# Mutations at the interface of a minibinder and a RimI-like acetylase

## The starting design

The starting design was a 63-residue helical minibinder directed against a ribosomal protein S18 acetylase RimI-like enzyme from Actinomycetes. All structures and binding outcomes described here came from computation, and none was measured.

Target sequence: MPDPIIRPRQDDDLEPAGAALVDVHSTDGYPVEGVADPVAWLEPDGLISSWIAELDGQIVGHVAISEPQPGDDAVRLWLEQSDDTVDKVAVVGRLFVTKAARRKAIGEKLARAVVTDPLVRGKRLVLDVMDKDQDAIRLYERLGLQKIGTATHTFGEGQTITAHCYVVPEIP

Starting binder sequence: MKKKYTSEELGKNPDEFFEKIEEYFEQYLKENGYPEEALDDEEVYSEFYKEHVPPGYFLSLLQ

The two are predicted to dock like this:
């Protein structure tokens, strides 16, 4: 039985990761904004690092860490309830796992990669997740991430969805 | 009330944890009469996990 490989994303991964994102969108509706340009979506402003999951030579998962951006609800909520400053915070996002690979603990293995990434050592990791993305919410709850609040995410022509916001807790 | 696994049962590092949790989930499915397709069911897995794994155990292995 092949083991998944978790590794840093490289430029040659962008097209196949984009294809995997399109597959995830067709089954899950993630992201809610659509996937008009999947490669551009994988390269947001403020990107610090990103990680790929491979199974049998196929990209089956992805996660990214970015600098805080204007309008990040999880960042706002964390700064409101902590003594942290914005420079001590990083945002986890762009997390997806294809349906064919979900049970292989790939979400947990991607979480390990971001939690232990040296580029964000000393930073507090926050994220948000849309209410409809229940598998991701289940993952975050299994990992023991701390819920820090909710926000209303607006998209399209005024559609709204609840965003649930989490922080990776300090380990005593 | 159902028991949580101990740290000795779950392992001391992430790789041991992944091996143990897979084994225990397979046993759970067999003991509770789930079909083989439930191996890929995130909702069933999350229910199993919530019942038997201490919250935050996996993250604690990363420090």
């Amino acid at each position: 039985m092949p083991d998944p490989i978790i590794r840093p994303r490289q430029d040659d991964d962008l097209e196949p990761a984009g294809a995997a994102l399109v597959d995830v969108h067709s089954t899950d509706g993630y992201p809610v904004e659509g996937v008009a340009d999947p490669v551009a979506w994988l390269e947001p402003d403020g990107l610090i690092s990103s990680w790929i999951a491979e199974l049998d030579g196929q990209i089956v998962g992805h996660v990214a860490i970015s600098e805080p951006q204007p309008g990040d609800d999880a960042v706002r909520l964390w700064l409101e309830q902590s003594d942290d400053t914005v420079d001590k915070v990083a945002v986890v996002g762009r997390l997806f796992v294809t349906k064919a690979a979900r049970r292989k603990a790939i979400g947990e293995k991607l979480a390990r990669a971001v939690v232990t990434d040296p580029l964000v050592r000393g930073k507090r990791l926050v994220l948000d997740v849309m209410d409809k993305d229940q598998d991701a919410i289940r993952l975050y709850e299994r990992l023991g991430l701390q819920k820090i609040g909710t926000a209303t995410h607006t998209f399209g022509e005024g559609q709204t969805i609840t965003a649930h916001c989490y922080v990776v807790p300090e380990i005593p | 009330m159902k028991k949580k696994y101990t740290s000795e049962e779950l392992g001391k590092n992430p790789d041991e944890f992944f091996e143990k949790i897979e084994e225990y989930f397979e046993q759970y499915l067999k003991e509770n009469g789930y079909p083989e397709e439930a191996l890929d069911d995130e909702e069933v897995y999350s229910e199993f996990y919530k019942e038997h794994v201490p919250p935050g155990y996996f993250l604690s292995l990363l420090q």

The binder sat on a largely helical, arginine-rich face of the target. In binder helix 1, Pro14 and Asp15 met target Arg112, while Phe18 lay against target Ala105, Glu108 and Lys109. Target Arg103 was held by binder Phe25 and by Leu39 and Asp40 of helix 2.

Helix 3 presented Glu42, Glu43, Tyr45, Ser46 and Tyr49 to the region around target Arg138 and Arg142. Helix 4 placed Phe58, Leu59 and Leu62 over a patch that included target Val115, Leu143 and Ile171. Each trial was compared with its parent, the highest-ranked design at that point.

## Contacts from helices 3, 4 and 1

In trial 1, E42D improved predicted binding. Binder Glu42 had rested against target Asp135 and formed a salt bridge with Arg142. Asp42 kept that bridge and added one to target Arg138, although it lay close to the like charge of Asp135. The shorter side chain probably placed its carboxylate where both arginines could share it, outweighing the repulsion. E42D was carried forward.

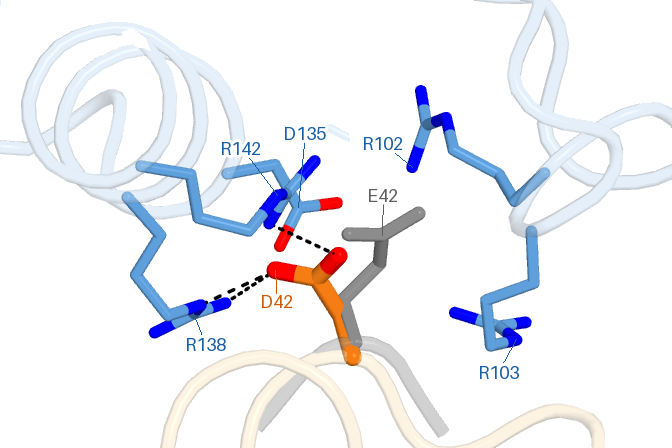
E42D near target Asp135, Arg138 and Arg142, with the old side chain in gray, the new one in orange and target residues in blue. Dashes in these pictures mark polar contacts in a single prediction; the text goes by what most predictions agree on, which may be fewer bonds.

Trial 2 tested L59D, and modelled binding dropped sharply. Binder Leu59 had nestled against target Leu143, Pro169 and Ile171, whereas the variant could not be placed reliably on the target. A carboxylate on this nonpolar surface would give up water without finding a compensating charge, which likely explained the loss. Leu59 was retained.

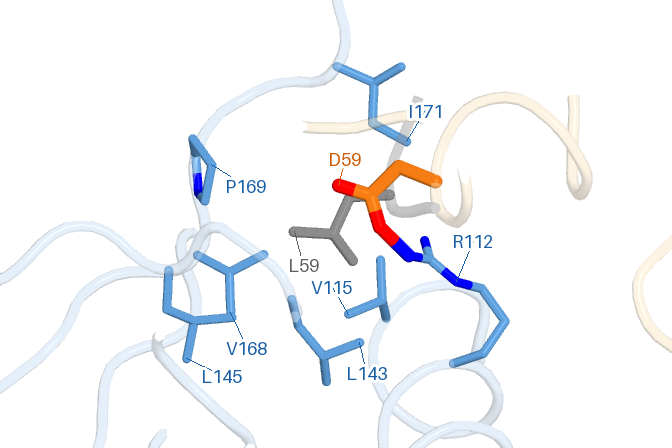
L59D with target Leu143, Pro169, Ile171 and their neighbours.

The F18H variant of trial 3 roughly kept its predicted affinity. Binder His18 still lay against target Ala105 and Lys109 but lacked the phenylalanine's contact with Glu108. Elsewhere, binder Glu22 gained a salt bridge to target Arg103, and Tyr45 came to rest against the same arginine. These gains may have offset the lost contact, or the site may simply have tolerated a smaller, more polar ring. The parent was unchanged.

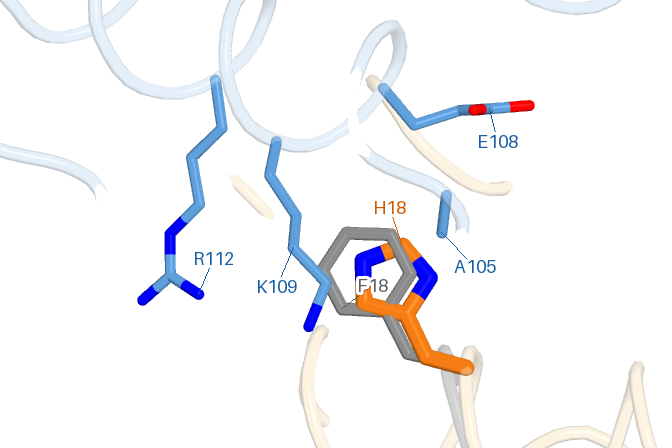
F18H beside target Ala105, Glu108 and Lys109.

With S7K/F18L applied in trial 4, binding was predicted to be enhanced. Binder position 7, in a loop, made no lasting contact with the target as either serine or lysine. Leu18 touched the same target residues as Phe18, namely Ala105, Glu108 and Lys109. Leucine may have fitted their aliphatic portions well, but the contacts did not explain the gain, and neither mutation was tested alone. Both entered the parent.

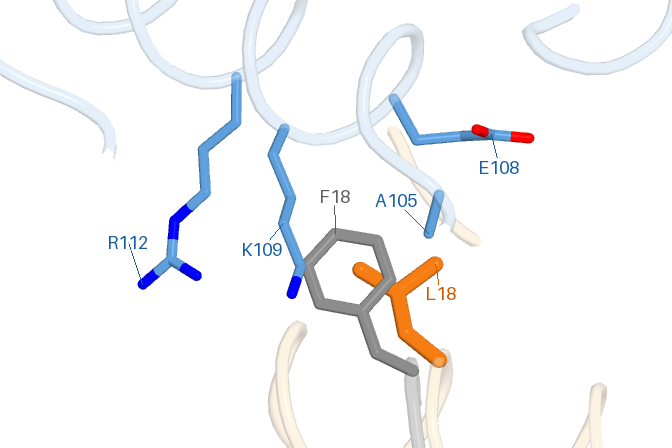
F18L beside target Ala105, Glu108, Lys109 and Arg112.

## Helix 4 and the aromatic face of helix 3

After S60A in trial 5, computed binding was essentially unchanged. Binder residue 60 only grazed target Ile171, whether serine or alanine, so the hydroxyl appeared to contribute little. The mutation was not adopted.

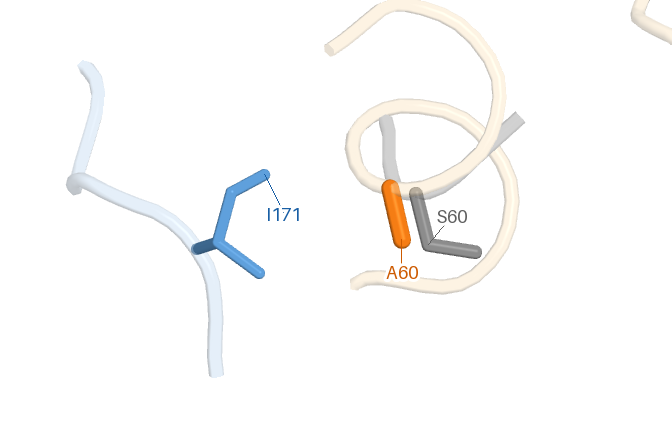
S60A near target Ile171.

Trial 6 introduced Y45W/F58K, and binding fell steeply in the model. In the parent, binder Tyr45 lay against target Arg103 and Arg142, and Phe58 against Glu108, Arg112 and Leu143. The variant yielded no dependable complex. Lys58 would have put a positive charge near Arg112 and removed a ring from Leu143, while Trp45 may have been too bulky for its site. The two effects could not be separated, and the pair was discarded.

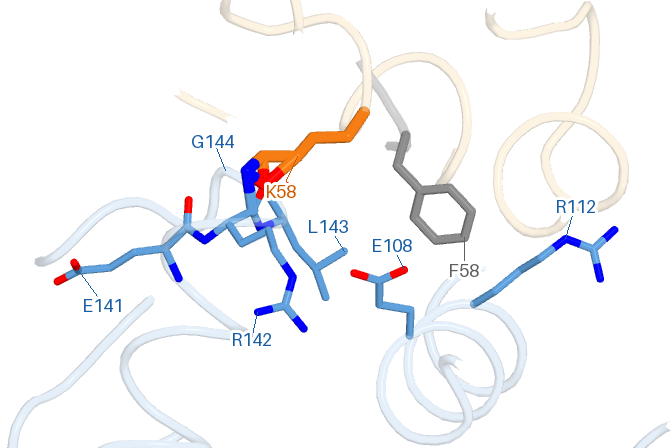
F58K among target Glu108, Arg112 and Leu143.

The Y45G variant of trial 7 lost predicted affinity. Without a side chain, binder position 45 no longer held on to target Arg103 or Arg142. Aromatic rings pair well with the flat, charged ends of arginines, so losing this one was a plausible cause. Glycine may also have weakened helix 3. Tyr45 stayed in the parent.

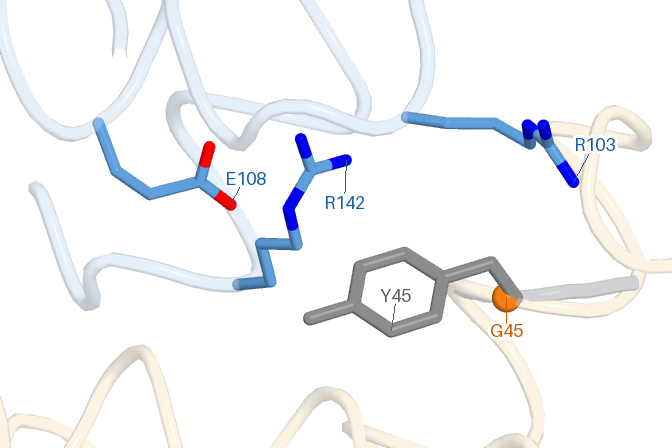
Y45G with target Arg103, Glu108 and Arg142.

With L59D/L62I applied in trial 8, expected binding was greatly reduced. Binder Leu59 had covered target Leu143 and Ile171, and Leu62 had leaned on Arg112 and Val115, but the variant's position on the target was uncertain. L59D alone had done similar damage in trial 2 and was probably sufficient here, leaving the effect of the branched isoleucine unknown. Neither mutation was kept.

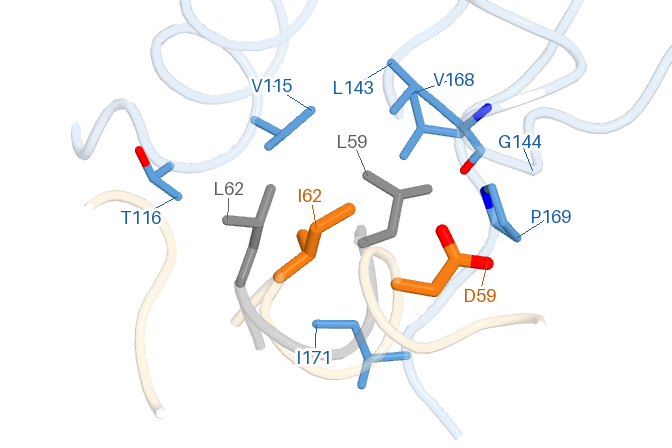
L59D/L62I with target Val115, Thr116, Leu143 and Ile171.

## The acidic rim and the loops

Following D40E/E43D in trial 9, predicted binding stayed about the same. Binder Asp40 made only marginal contact with target Arg103 in this parent, and the longer Glu40 merely brushed Arg102 and Arg103. Shortening binder Glu43 to aspartate loosened its contact with target Arg138. Both swaps preserved the negative charge at what appeared to be forgiving rim positions. The parent was retained.

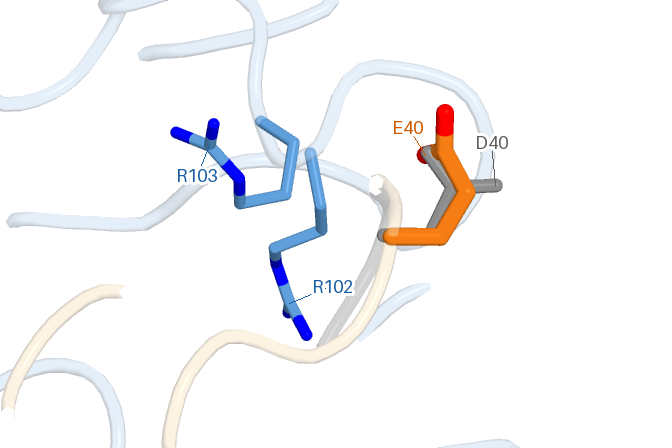
D40E near target Arg102 and Arg103.

Trial 10 combined K3R/P54N, and modelled binding rose. Both positions lay in binder loops, and neither engaged the target consistently before or after mutation. However, a backbone-to-backbone hydrogen bond appeared between binder Gly56 and target Arg142. Replacing the rigid proline may have let the nearby loop settle against the target, although the trial did not isolate either mutation. Both were carried forward.

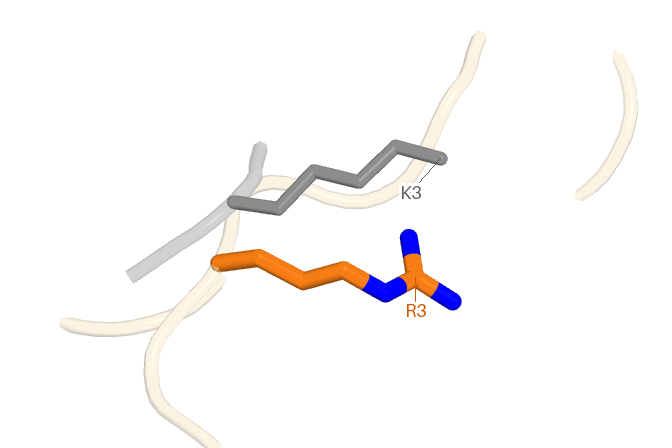
K3R, with no target residue close enough to be drawn.

## The surface around target Leu143 and Arg142

The F58N variant of trial 11 lost much of its predicted affinity. Binder Phe58 had spanned target Glu108, Arg112 and Leu143, and with asparagine no trustworthy binding arrangement emerged. A small amide could hardly cover the leucine and the aliphatic stems of the charged residues as the ring had. This single mutation suggested that position 58 needed a large nonpolar group, consistent with the variant carrying Lys58 in trial 6. Phe58 was retained.

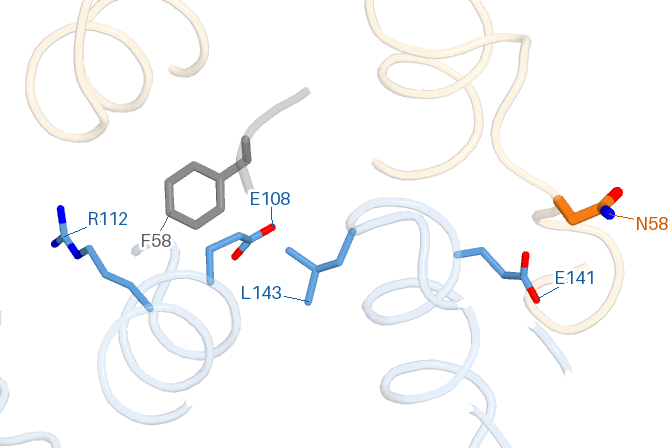
F58N laid onto the parent's pose, with target Glu108, Arg112, Glu141 and Leu143.

With D42K/L59Y applied in trial 12, computed binding was much weaker. Binder Lys42 lost the aspartate's salt bridges to target Arg138 and Arg142, instead hydrogen bonding to Gln134 and touching Ile137. Binder Tyr59 reached beyond Leu143, the leucine's partner in this parent, to target Val115, Val168 and Pro169. It also hydrogen bonded to the Leu143 backbone.

The binder shifted as a whole, bringing its Asp15 near the like-charged target Glu108. Binder Leu18 traded target Lys109 for Leu143, Tyr45 gained contact with Glu141, and Ser46 lost its hold on Arg138 and Arg142. Charge reversal beside the arginines and extra bulk at position 59 could each have displaced the binder. The new contacts evidently did not compensate, and the pair was rejected.

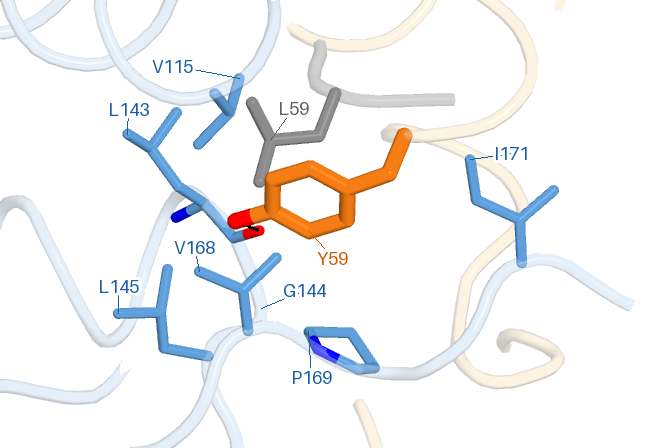
L59Y with target Val115, Leu143, Val168 and Pro169.

After L39E/Y49W in trial 13, predicted binding was reduced. The backbone of binder Leu39 had hydrogen bonded to target Arg103, whereas Glu39 only skimmed that residue despite its complementary charge. Binder Trp49 rested on target Arg142, as the tyrosine had. Elsewhere, binder Glu43 gained a salt bridge to target Arg138, and Gly56 gained a backbone hydrogen bond to Leu143. The lost bond to Arg103 was one plausible cost, but the larger ring could also have contributed. Neither mutation was adopted.

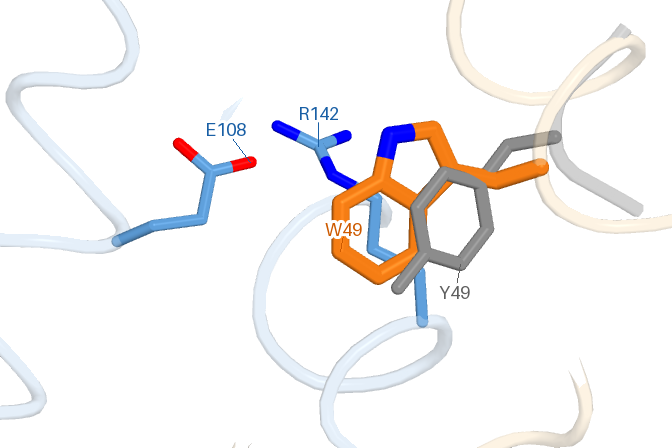
Y49W beside target Glu108 and Arg142.

## Charged contacts with target Arg138 and Arg112

Trial 14 tested E43Q, and binding held about steady in the model. Binder Glu43 had lain against target Arg138, while the neutral glutamine made only glancing contact. The charge at this position therefore seemed dispensable, perhaps because binder Asp42 already paired with that arginine. The parent was unchanged.

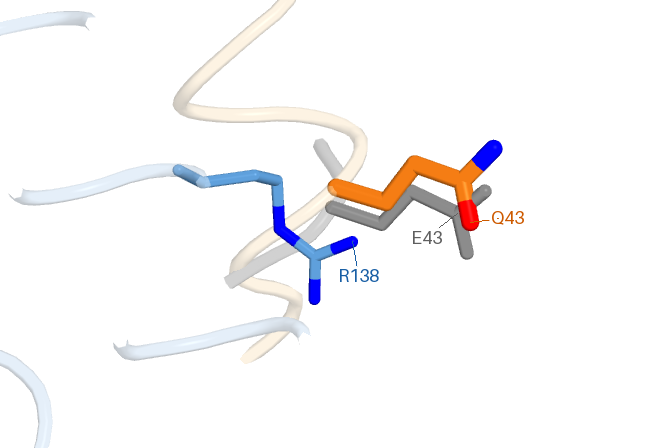
E43Q next to target Arg138.

The E43D variant of trial 15 largely kept its expected affinity. Binder Asp43 formed a salt bridge with target Arg138, where the glutamate had simply made contact, but binder Ser46 lost its hydrogen bond to Arg142. The changes may have cancelled, though trials 9 and 14 also suggested that this position had little influence. Glu43 was retained.

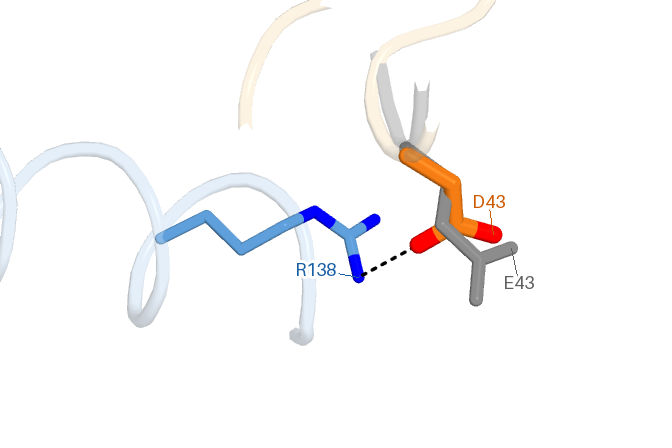
E43D next to target Arg138.

With D15E applied in trial 16, binding was predicted to be maintained. Either acid at binder position 15 formed a salt bridge with target Arg112, whose flexible side chain presumably accommodated the extra length. The mutation was not carried forward.

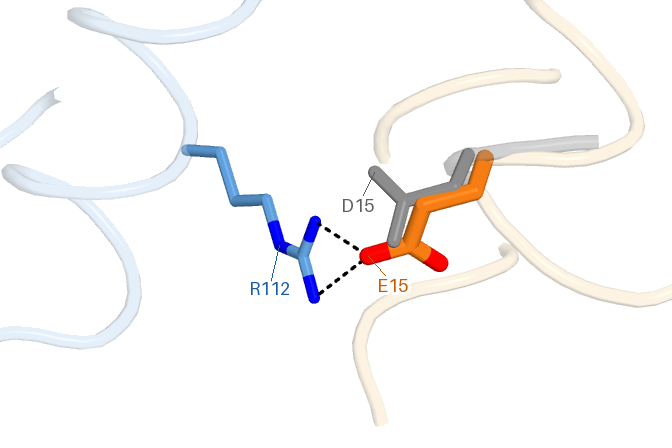
D15E next to target Arg112.

## The final design and what the target favored

The best design overall came from trial 10 and carried K3R/S7K/F18L/E42D/P54N. Its predicted binding was far better than that of the starting design, and its interface was modelled with confidence.

Final binder sequence: MKRKYTKEELGKNPDEFLEKIEEYFEQYLKENGYPEEALDDDEVYSEFYKEHVNPGYFLSLLQ

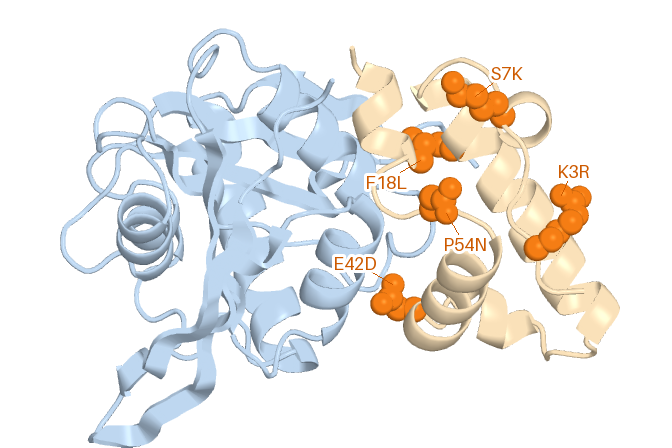
The final complex, with the target in pale blue, the binder in pale orange and the side chains that differ from the start as orange spheres.

The predictions favored nonpolar cover for target Leu143 and its surroundings, supplied by binder Phe58 and Leu59, with Leu62 alongside on Val115. On the target's arginines, they favored a short acid at binder position 42, shared by Arg138 and Arg142, and a tyrosine at 45 against Arg103 and Arg142. The final design also held Arg142 through Ser46, Tyr49 and the Gly56 backbone, and Arg103 through Phe25 and the Leu39 backbone.

Other binder positions were more permissive. Either acid served at 15, position 18 accepted phenylalanine, histidine or leucine, and conservative changes at 40, 43 and 60 made little difference. The clearest changes to avoid were a small polar residue at 58, an acid at 59 and loss of the side chain at 45. Y45W/F58K, D42K/L59Y and L39E/Y49W were also disfavored, although only as pairs.